# Fitting a minibinder to a bacterial thioesterase domain-containing protein

Our target is a thioesterase domain-containing protein from Micrococcaceae: MEATAEAQFREELFAAGVPEHLHGWLADYGIGALVVKMGIRFLEMSPERCVATMPVEGNTQVAGILHGGAHVVLAETLGSFAAGMHAGPGRQALGIEVGATHHRAVSAGTVTGTCTAIHLGRTVATHEIVMTDEQGRRLSTARITNLIRDTGR

We start from this 91-residue minibinder: SPEDELILHSLRFHKTIFTGMAKGYIEITPRNLKIFEPWMDLIEENAPREAELIREALEAAEAGDEERLLELIPELAEAFSRMYREKKAEQ

Co-folded model of the target and the binder:
């Protein structure tokens, strides 16, 4: 059995002398380990509109351009957070479909993902996510659908 | 129980957002802090101290009081993370 990444990180904090009351939230990635590893940063958060950025550096494929899958992760992340906020207390969002069309390559700089609501329903939420480069050129277009259901179901 | 699931889900949501803000992954703005408004009744009932801190954080953000936010946001992140871990451990 292997120790969890959280458990191993806590051991490092003890070794470095970090006060124990800080250990819990210091070990928590907050917005998800993959999202943190990819350098995603949130600028706006709401059910209707969510905006985040992602660097090209560190997220490239073998030819040195942004990995197409990075767009999909950014889109999934934005749409899931937006749908979760729409669901509100007592309910939760479950991502059931995400798709993207990649229009333009990018090899450097920052990608901005802009998520806007298409439909905020009682049982279904749908969002469009457009990824743009620093000049505002469209790089990719994604759509995500979330099922809204009672918490614990 | 259904009540325990609701509380656990709420704690996970709040620890996620406040930790993201405290670590600089989510911008601290009045707009972003208002995402907690639908949860405030639940938070007031279960964590009244933290509900007050959230209201204070929104006021500080609206006033541009960055020093106060630097005090409040990490405290909220720690509090909700601790409550989440404690509640999850009861399961």
């Amino acid at each position: 059995m292997e120790a969890t990444a959280e458990a191993q990180f806590r051991e490092e904090l003890f070794a470095a002398g970090v006060p124990e009351h800080l250990h819990g939230w210091l070990a928590d990635y907050g917005i998800g380990a993959l999202v943190v590893k990819m350098g995603i940063r949130f600028l706006e958060m709401s059910p209707e509109r969510c905006v985040a950025t992602m660097p090209v550096e560190g997220n490239t494929q073998v030819a040195g351009i942004l990995h197409g899958g990075a767009h999909v992760v950014l889109a999934e992340t934005l749409g899931s957070f937006a749908a979760g906020m729409h669901a509100g207390p007592g309910r939760q969002a479950l991502g059931i479909e995400v798709g993207a069309t990649h229009h333009r390559a990018v090899s450097a700089g920052t990608v901005t993902g802009t998520c806007t609501a298409i439909h905020l329903g009682r049982t279904v939420a749908t969002h469009e996510i457009v990824m743009t480069d620093e000049q505002g050129r469209r790089l990719s277009t994604a759509r995500i659908t979330n099922l809204i259901r009672d918490t614990g179901r | 129980s259904p009540e325990d699931e609701l509380i656990l889900h709420s704690l996970r949501f709040h620890k996620t957002i406040f930790t993201g803000m405290a670590k600089g992954y989510i911008e601290i703005t009045p707009r972003n802090l208002k995402i907690f408004e639908p949860w405030m009744d639940l938070i007031e009932e279960n964590a009244p101290r933290e509900a007050e801190l959230i209201r204070e954080a929104l006021e500080a953000a609206e006033a541009g009081d960055e020093e106060r936010l630097l005090e409040l946001i990490p405290e909220l992140a720690e509090a909700f993370s601790r409550m989440y871990r404690e509640k999850k451990a009861e399961q």

Let's look at the site. Binder helix 1 runs from the target's Arg91 across to its Trp25 and Asp28. The following loop pairs with the backbone of target Phe42, helix 2 covers target Met45, and helix 4 rests against target Trp25. Every structure here, and every verdict on binding, is computed rather than measured.

## Helix 1 and the following loop

K15E+T16Y is expected to weaken binding. In the starting design, our baseline, binder Lys15 forms a salt bridge with target Asp28, while binder Thr16 hydrogen-bonds to the target's Gly30 backbone and touches its Ile31 and Phe81. This candidate has no reliable placement. Charge repulsion and crowding are both plausible, but we cannot separate them.

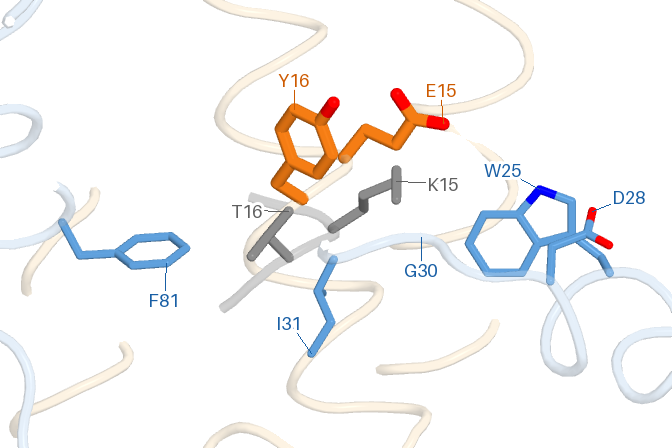
K15E+T16Y near target Asp28, Gly30, Ile31 and Phe81, with old side chains gray, new ones orange and target residues blue. In every panel, a dashed line is a polar contact in that particular model; the text goes by what most predictions agree on, which may be fewer bonds.

Against the baseline, Y25L+A77V loses on predicted affinity. Binder Leu25 keeps the tyrosine's backbone pairing and its contact with target Ile31, but misses target Val36. Binder positions 77 and 22 also lose steady contact with target Trp25, so poorer packing at either patch could be responsible.

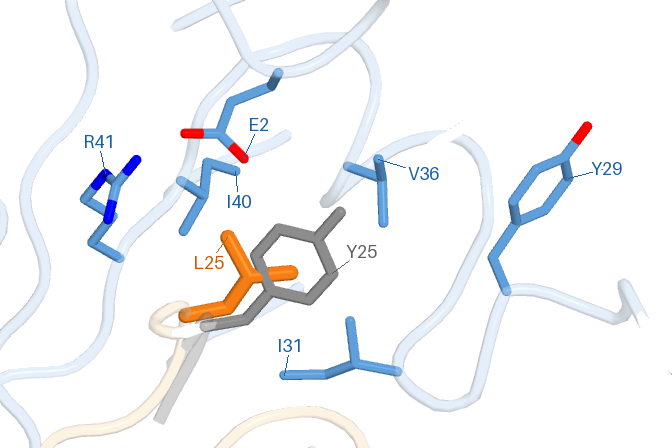
Y25L near target Ile31, Val36 and Arg41.

With K23I on the binder, predicted binding goes down. Binder Lys23 hydrogen-bonds to the target backbone at Trp25, Leu26 and Asp28. An isoleucine side chain cannot donate such bonds, which may be why no convincing complex emerges.

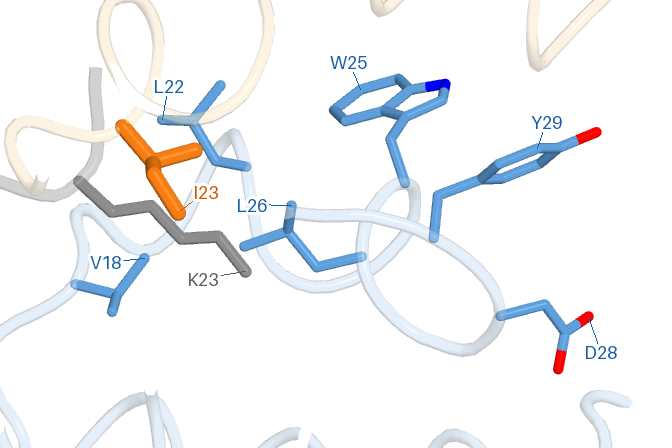
K23I beside target Trp25, Leu26 and Asp28.

Consider Y25E, which is predicted to worsen binding greatly. The binder's position becomes uncertain. Its tyrosine lies against target Ile31 and Val36, and a carboxylate probably pays heavily for shedding water beside those nonpolar groups.

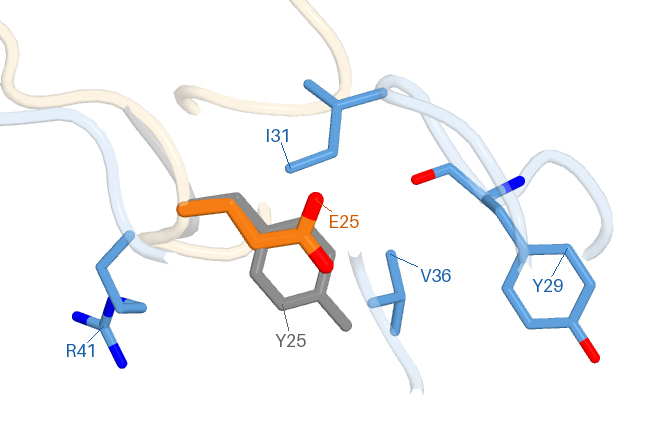
Y25E, laid onto the earlier design's pose, with target Ile31 and Val36.

Next we evaluate Y25L+R31Y, which hurts modelled binding and leaves the docking unresolved. Besides removing the loop's aromatic ring, it gives up the salt bridge from binder Arg31 to target Glu44. Any relief from the like charge of nearby target Arg49 seems insufficient to compensate.

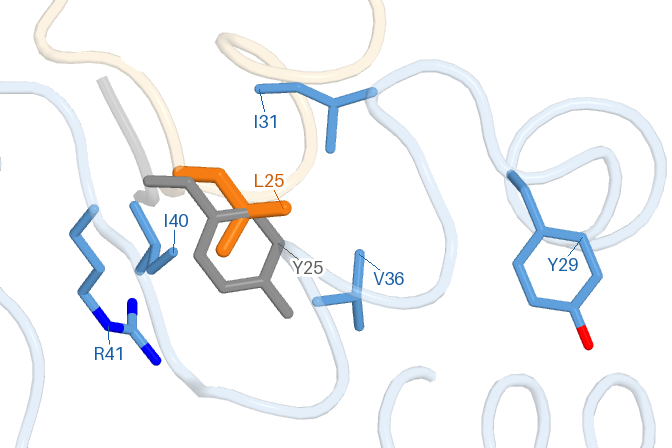
Y25L among target Tyr29, Ile31 and Val36.

## Helix 4 and the target's Trp25

E78R is expected to leave binding about as is. Both side chains lean on target Trp25, suggesting that this contact cares little about charge. We keep the starting baseline.

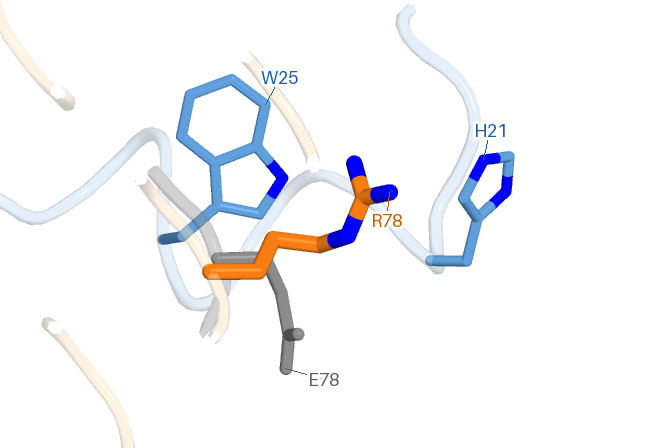
E78R with target His21 and Trp25.

Against that baseline, E27R+S81Y wins on predicted affinity. Binder Arg27 keeps the glutamate's contacts with target Phe42 and Leu43. Where binder Ser81 touches only target Trp25, tyrosine also reaches target Asp28 and Gly24, hydrogen-bonding to the latter's backbone. Meanwhile, target Arg41 trades a hydrogen bond with binder Gly24 for packing against binder Tyr25. The new ring's wider reach is a tempting explanation, though neither change is tested alone. We carry both forward.

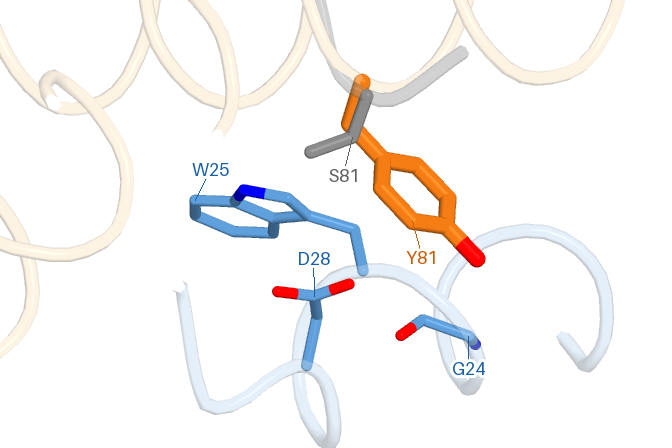
S81Y beside target Gly24, Trp25 and Asp28.

## Around the loop and helix 2

With T19G+R31S, predicted binding falls below the new baseline. There, binder Thr19 hydrogen-bonds to target Trp25 and touches target Gly30, while binder Arg31 engages target Glu44 and Ser46. The glycine merely grazes target Leu26, and the serine finds no lasting partner. The binder shifts, and its Lys15 and Lys23 lose their bonds to target Asp28.

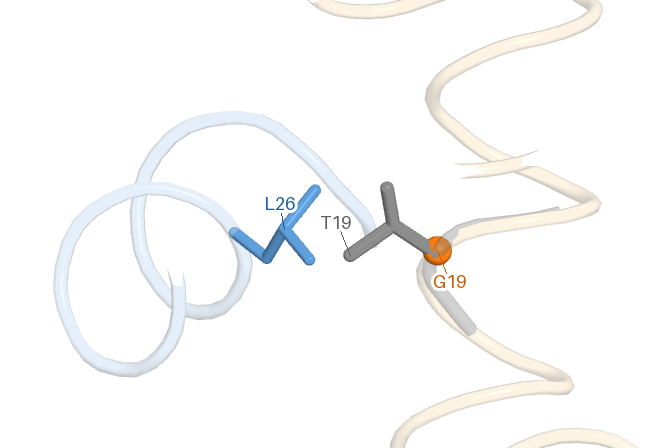
T19G near target Leu26, with the old binder laid onto the new pose.

Consider Y25M, which lowers computed affinity. Methionine retains the contacts with target Ile31, Val36 and Phe42, and exchanges target Arg41 for Val35. Yet the binder moves, losing both lysines' bonds to target Asp28 and its Ala77 contact with target Trp25. Taken with leucine and glutamate, this suggests that the ring's shape matters beyond hydrophobicity.

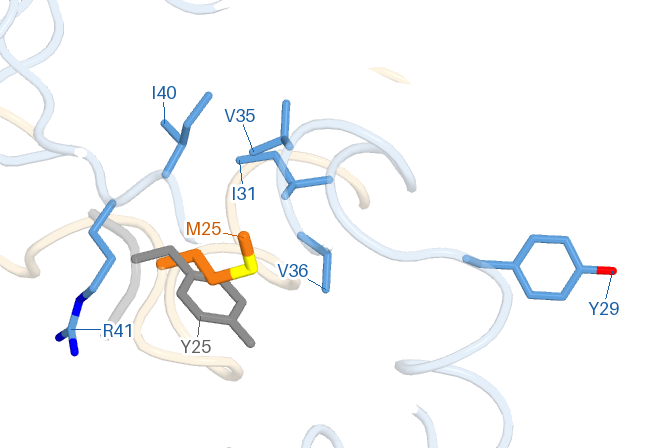
Y25M among target Ile31, Val35, Val36 and Arg41.

We evaluate R27W+A77I, which badly hurts predicted binding. In the baseline, binder Arg27 lies along target Leu43, and binder Ala77 meets target Trp25. Either bulkier replacement might obstruct the fit, but without a dependable structure we cannot say which.

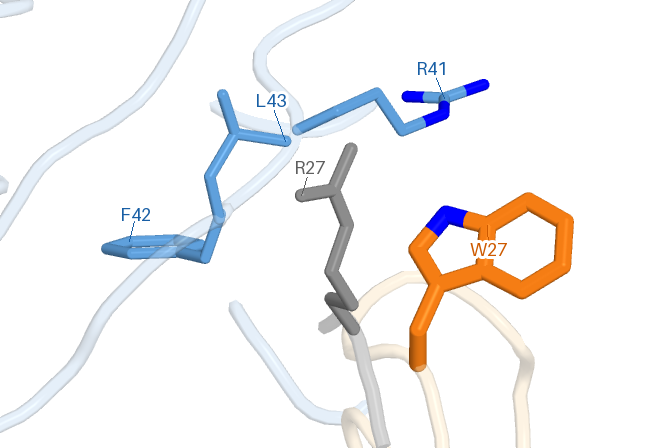
R27W, laid onto the earlier design's pose, with target Arg41, Phe42 and Leu43.

P38W is expected to weaken binding sharply. Binder Pro38 sits against target Pro89, and the candidate finds no trustworthy bound arrangement. Perhaps an indole is too large for this spot.

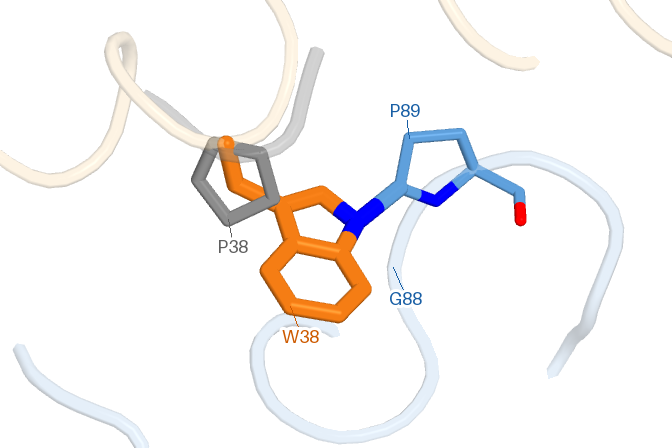
P38W beside target Gly88 and Pro89.

Against the baseline, R31S alone loses on predicted affinity. Arginine's salt bridge to target Glu44 and hydrogen bond to target Ser46 give way to a faint brush with target Met45. The distant bonds from the binder's lysines to target Asp28 vanish again, so the arginine may help set the whole binder's orientation.

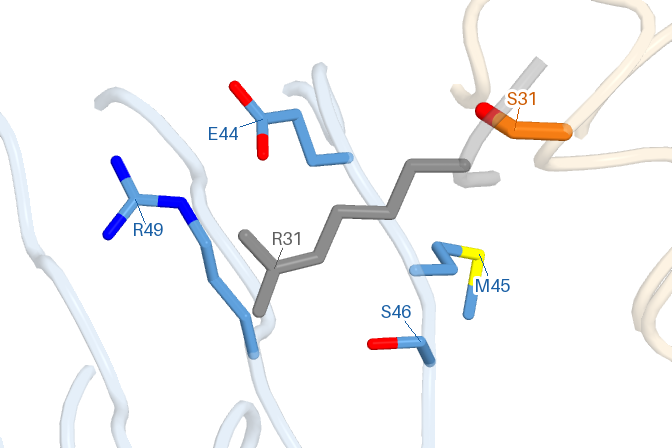
R31S with target Glu44, Met45, Ser46 and Arg49.

Put R31W on the binder, and predicted binding drops steeply, with no well-defined complex. Tryptophan offers size but no charge. Since serine also falls short, this position seems to favor arginine's long, polar reach.

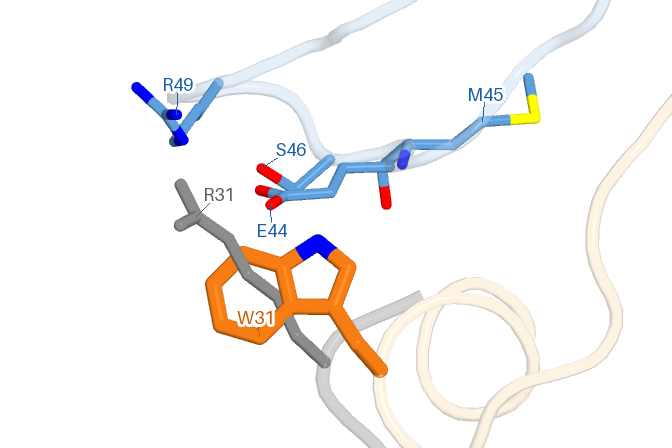
R31W near target Glu44, Ser46 and Arg49.

## Helix 1, from the target's Arg91 to its Met45

Consider H9Q, which is predicted to improve binding. Binder His9 hydrogen-bonds to the target's Arg91 backbone and touches its Thr151. Glutamine bonds to the target backbone at Gly88, Gly90 and Arg91, probably because its flexible amide, both donor and acceptor, suits that exposed turn. Binder Leu6 also gains contact with target Pro89, while binder Asn32 stops packing against target Met45. This candidate becomes the baseline.

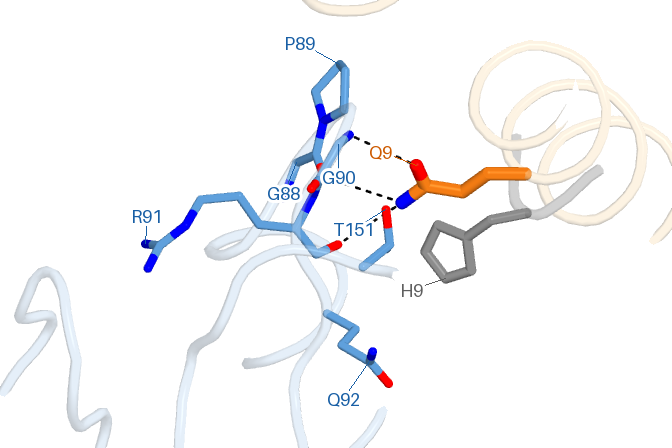
H9Q with target Gly88, Gly90, Arg91 and Thr151.

We evaluate I17A, which helps modelled binding. Binder Ile17 touches target Met45, whereas alanine makes no consistent contact. The binder also loses Phe13's packing against target Met85, Trp39's against target Gly88, and Tyr81's hydrogen bond to target Gly24. These contacts do not explain the gain, and relief of crowding is only a guess. The change joins the baseline.

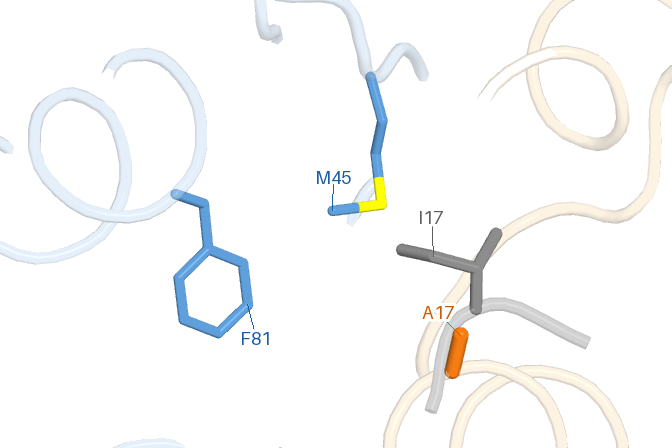
I17A near target Met45 and Phe81.

Q9T is expected to weaken binding greatly. Glutamine's hydrogen bonds to the target backbone disappear, and threonine only skims target Thr151. The binder shifts, and new packing against target Thr151, Met85 and Met45 does not compensate. Threonine is polar too, but probably too short to reach the backbone that histidine and glutamine engage.

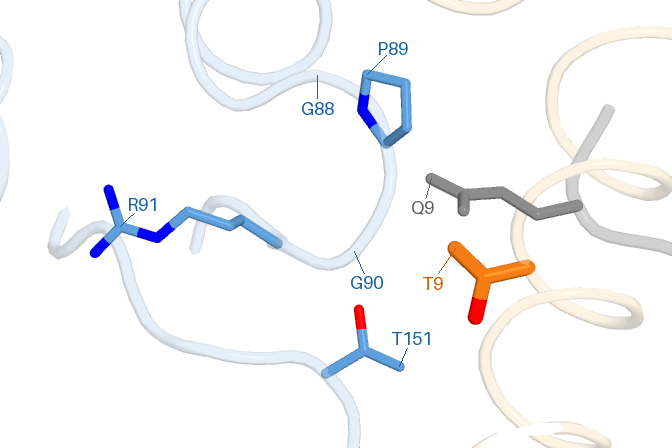
Q9T with target Gly88, Gly90, Arg91 and Thr151.

## The whole interface

The best design carries H9Q+I17A+E27R+S81Y. Its interface is modelled with confidence, and its predicted binding is far better than the starting design's.

Here is its sequence: SPEDELILQSLRFHKTAFTGMAKGYIRITPRNLKIFEPWMDLIEENAPREAELIREALEAAEAGDEERLLELIPELAEAFYRMYREKKAEQ

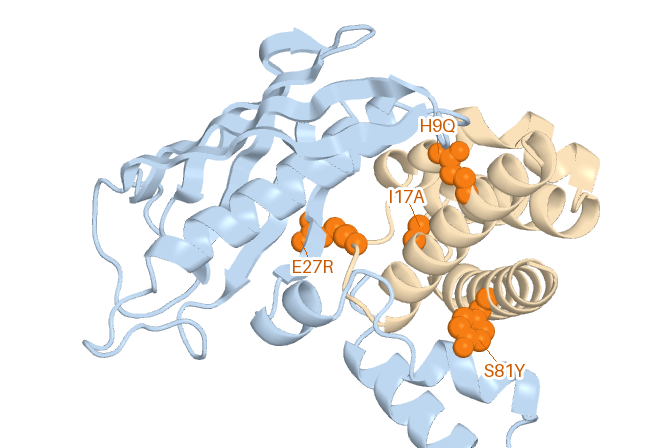
The final complex, with the target pale blue, the binder pale orange and side chains that differ from the start as orange spheres.

So what does this target want? The predictions favor polar side chains that reach its backbone: binder Gln9 at target Gly88, Gly90 and Arg91, and binder Lys23 at target Leu26 and Asp28. They favor keeping binder Arg31, although in the final model it bonds to target Ser46 without the Glu44 salt bridge. Binder Lys15 opposite target Asp28 also looks useful, but is never changed alone.

For packing, they favor binder Tyr25 over target Ile31 and Val36, with the loop's backbone paired to target Phe42. Binder Tyr81 beside target Trp25 is supported only together with Arg27. Small residues fare better at binder positions 17 and 38, while position 78 accepts either glutamate or arginine.

The predictions argue against trading the binder's Tyr25 for an acidic or aliphatic side chain, shortening its polar residues at 9 or 31, making position 23 nonpolar, or placing tryptophan at 31 or 38.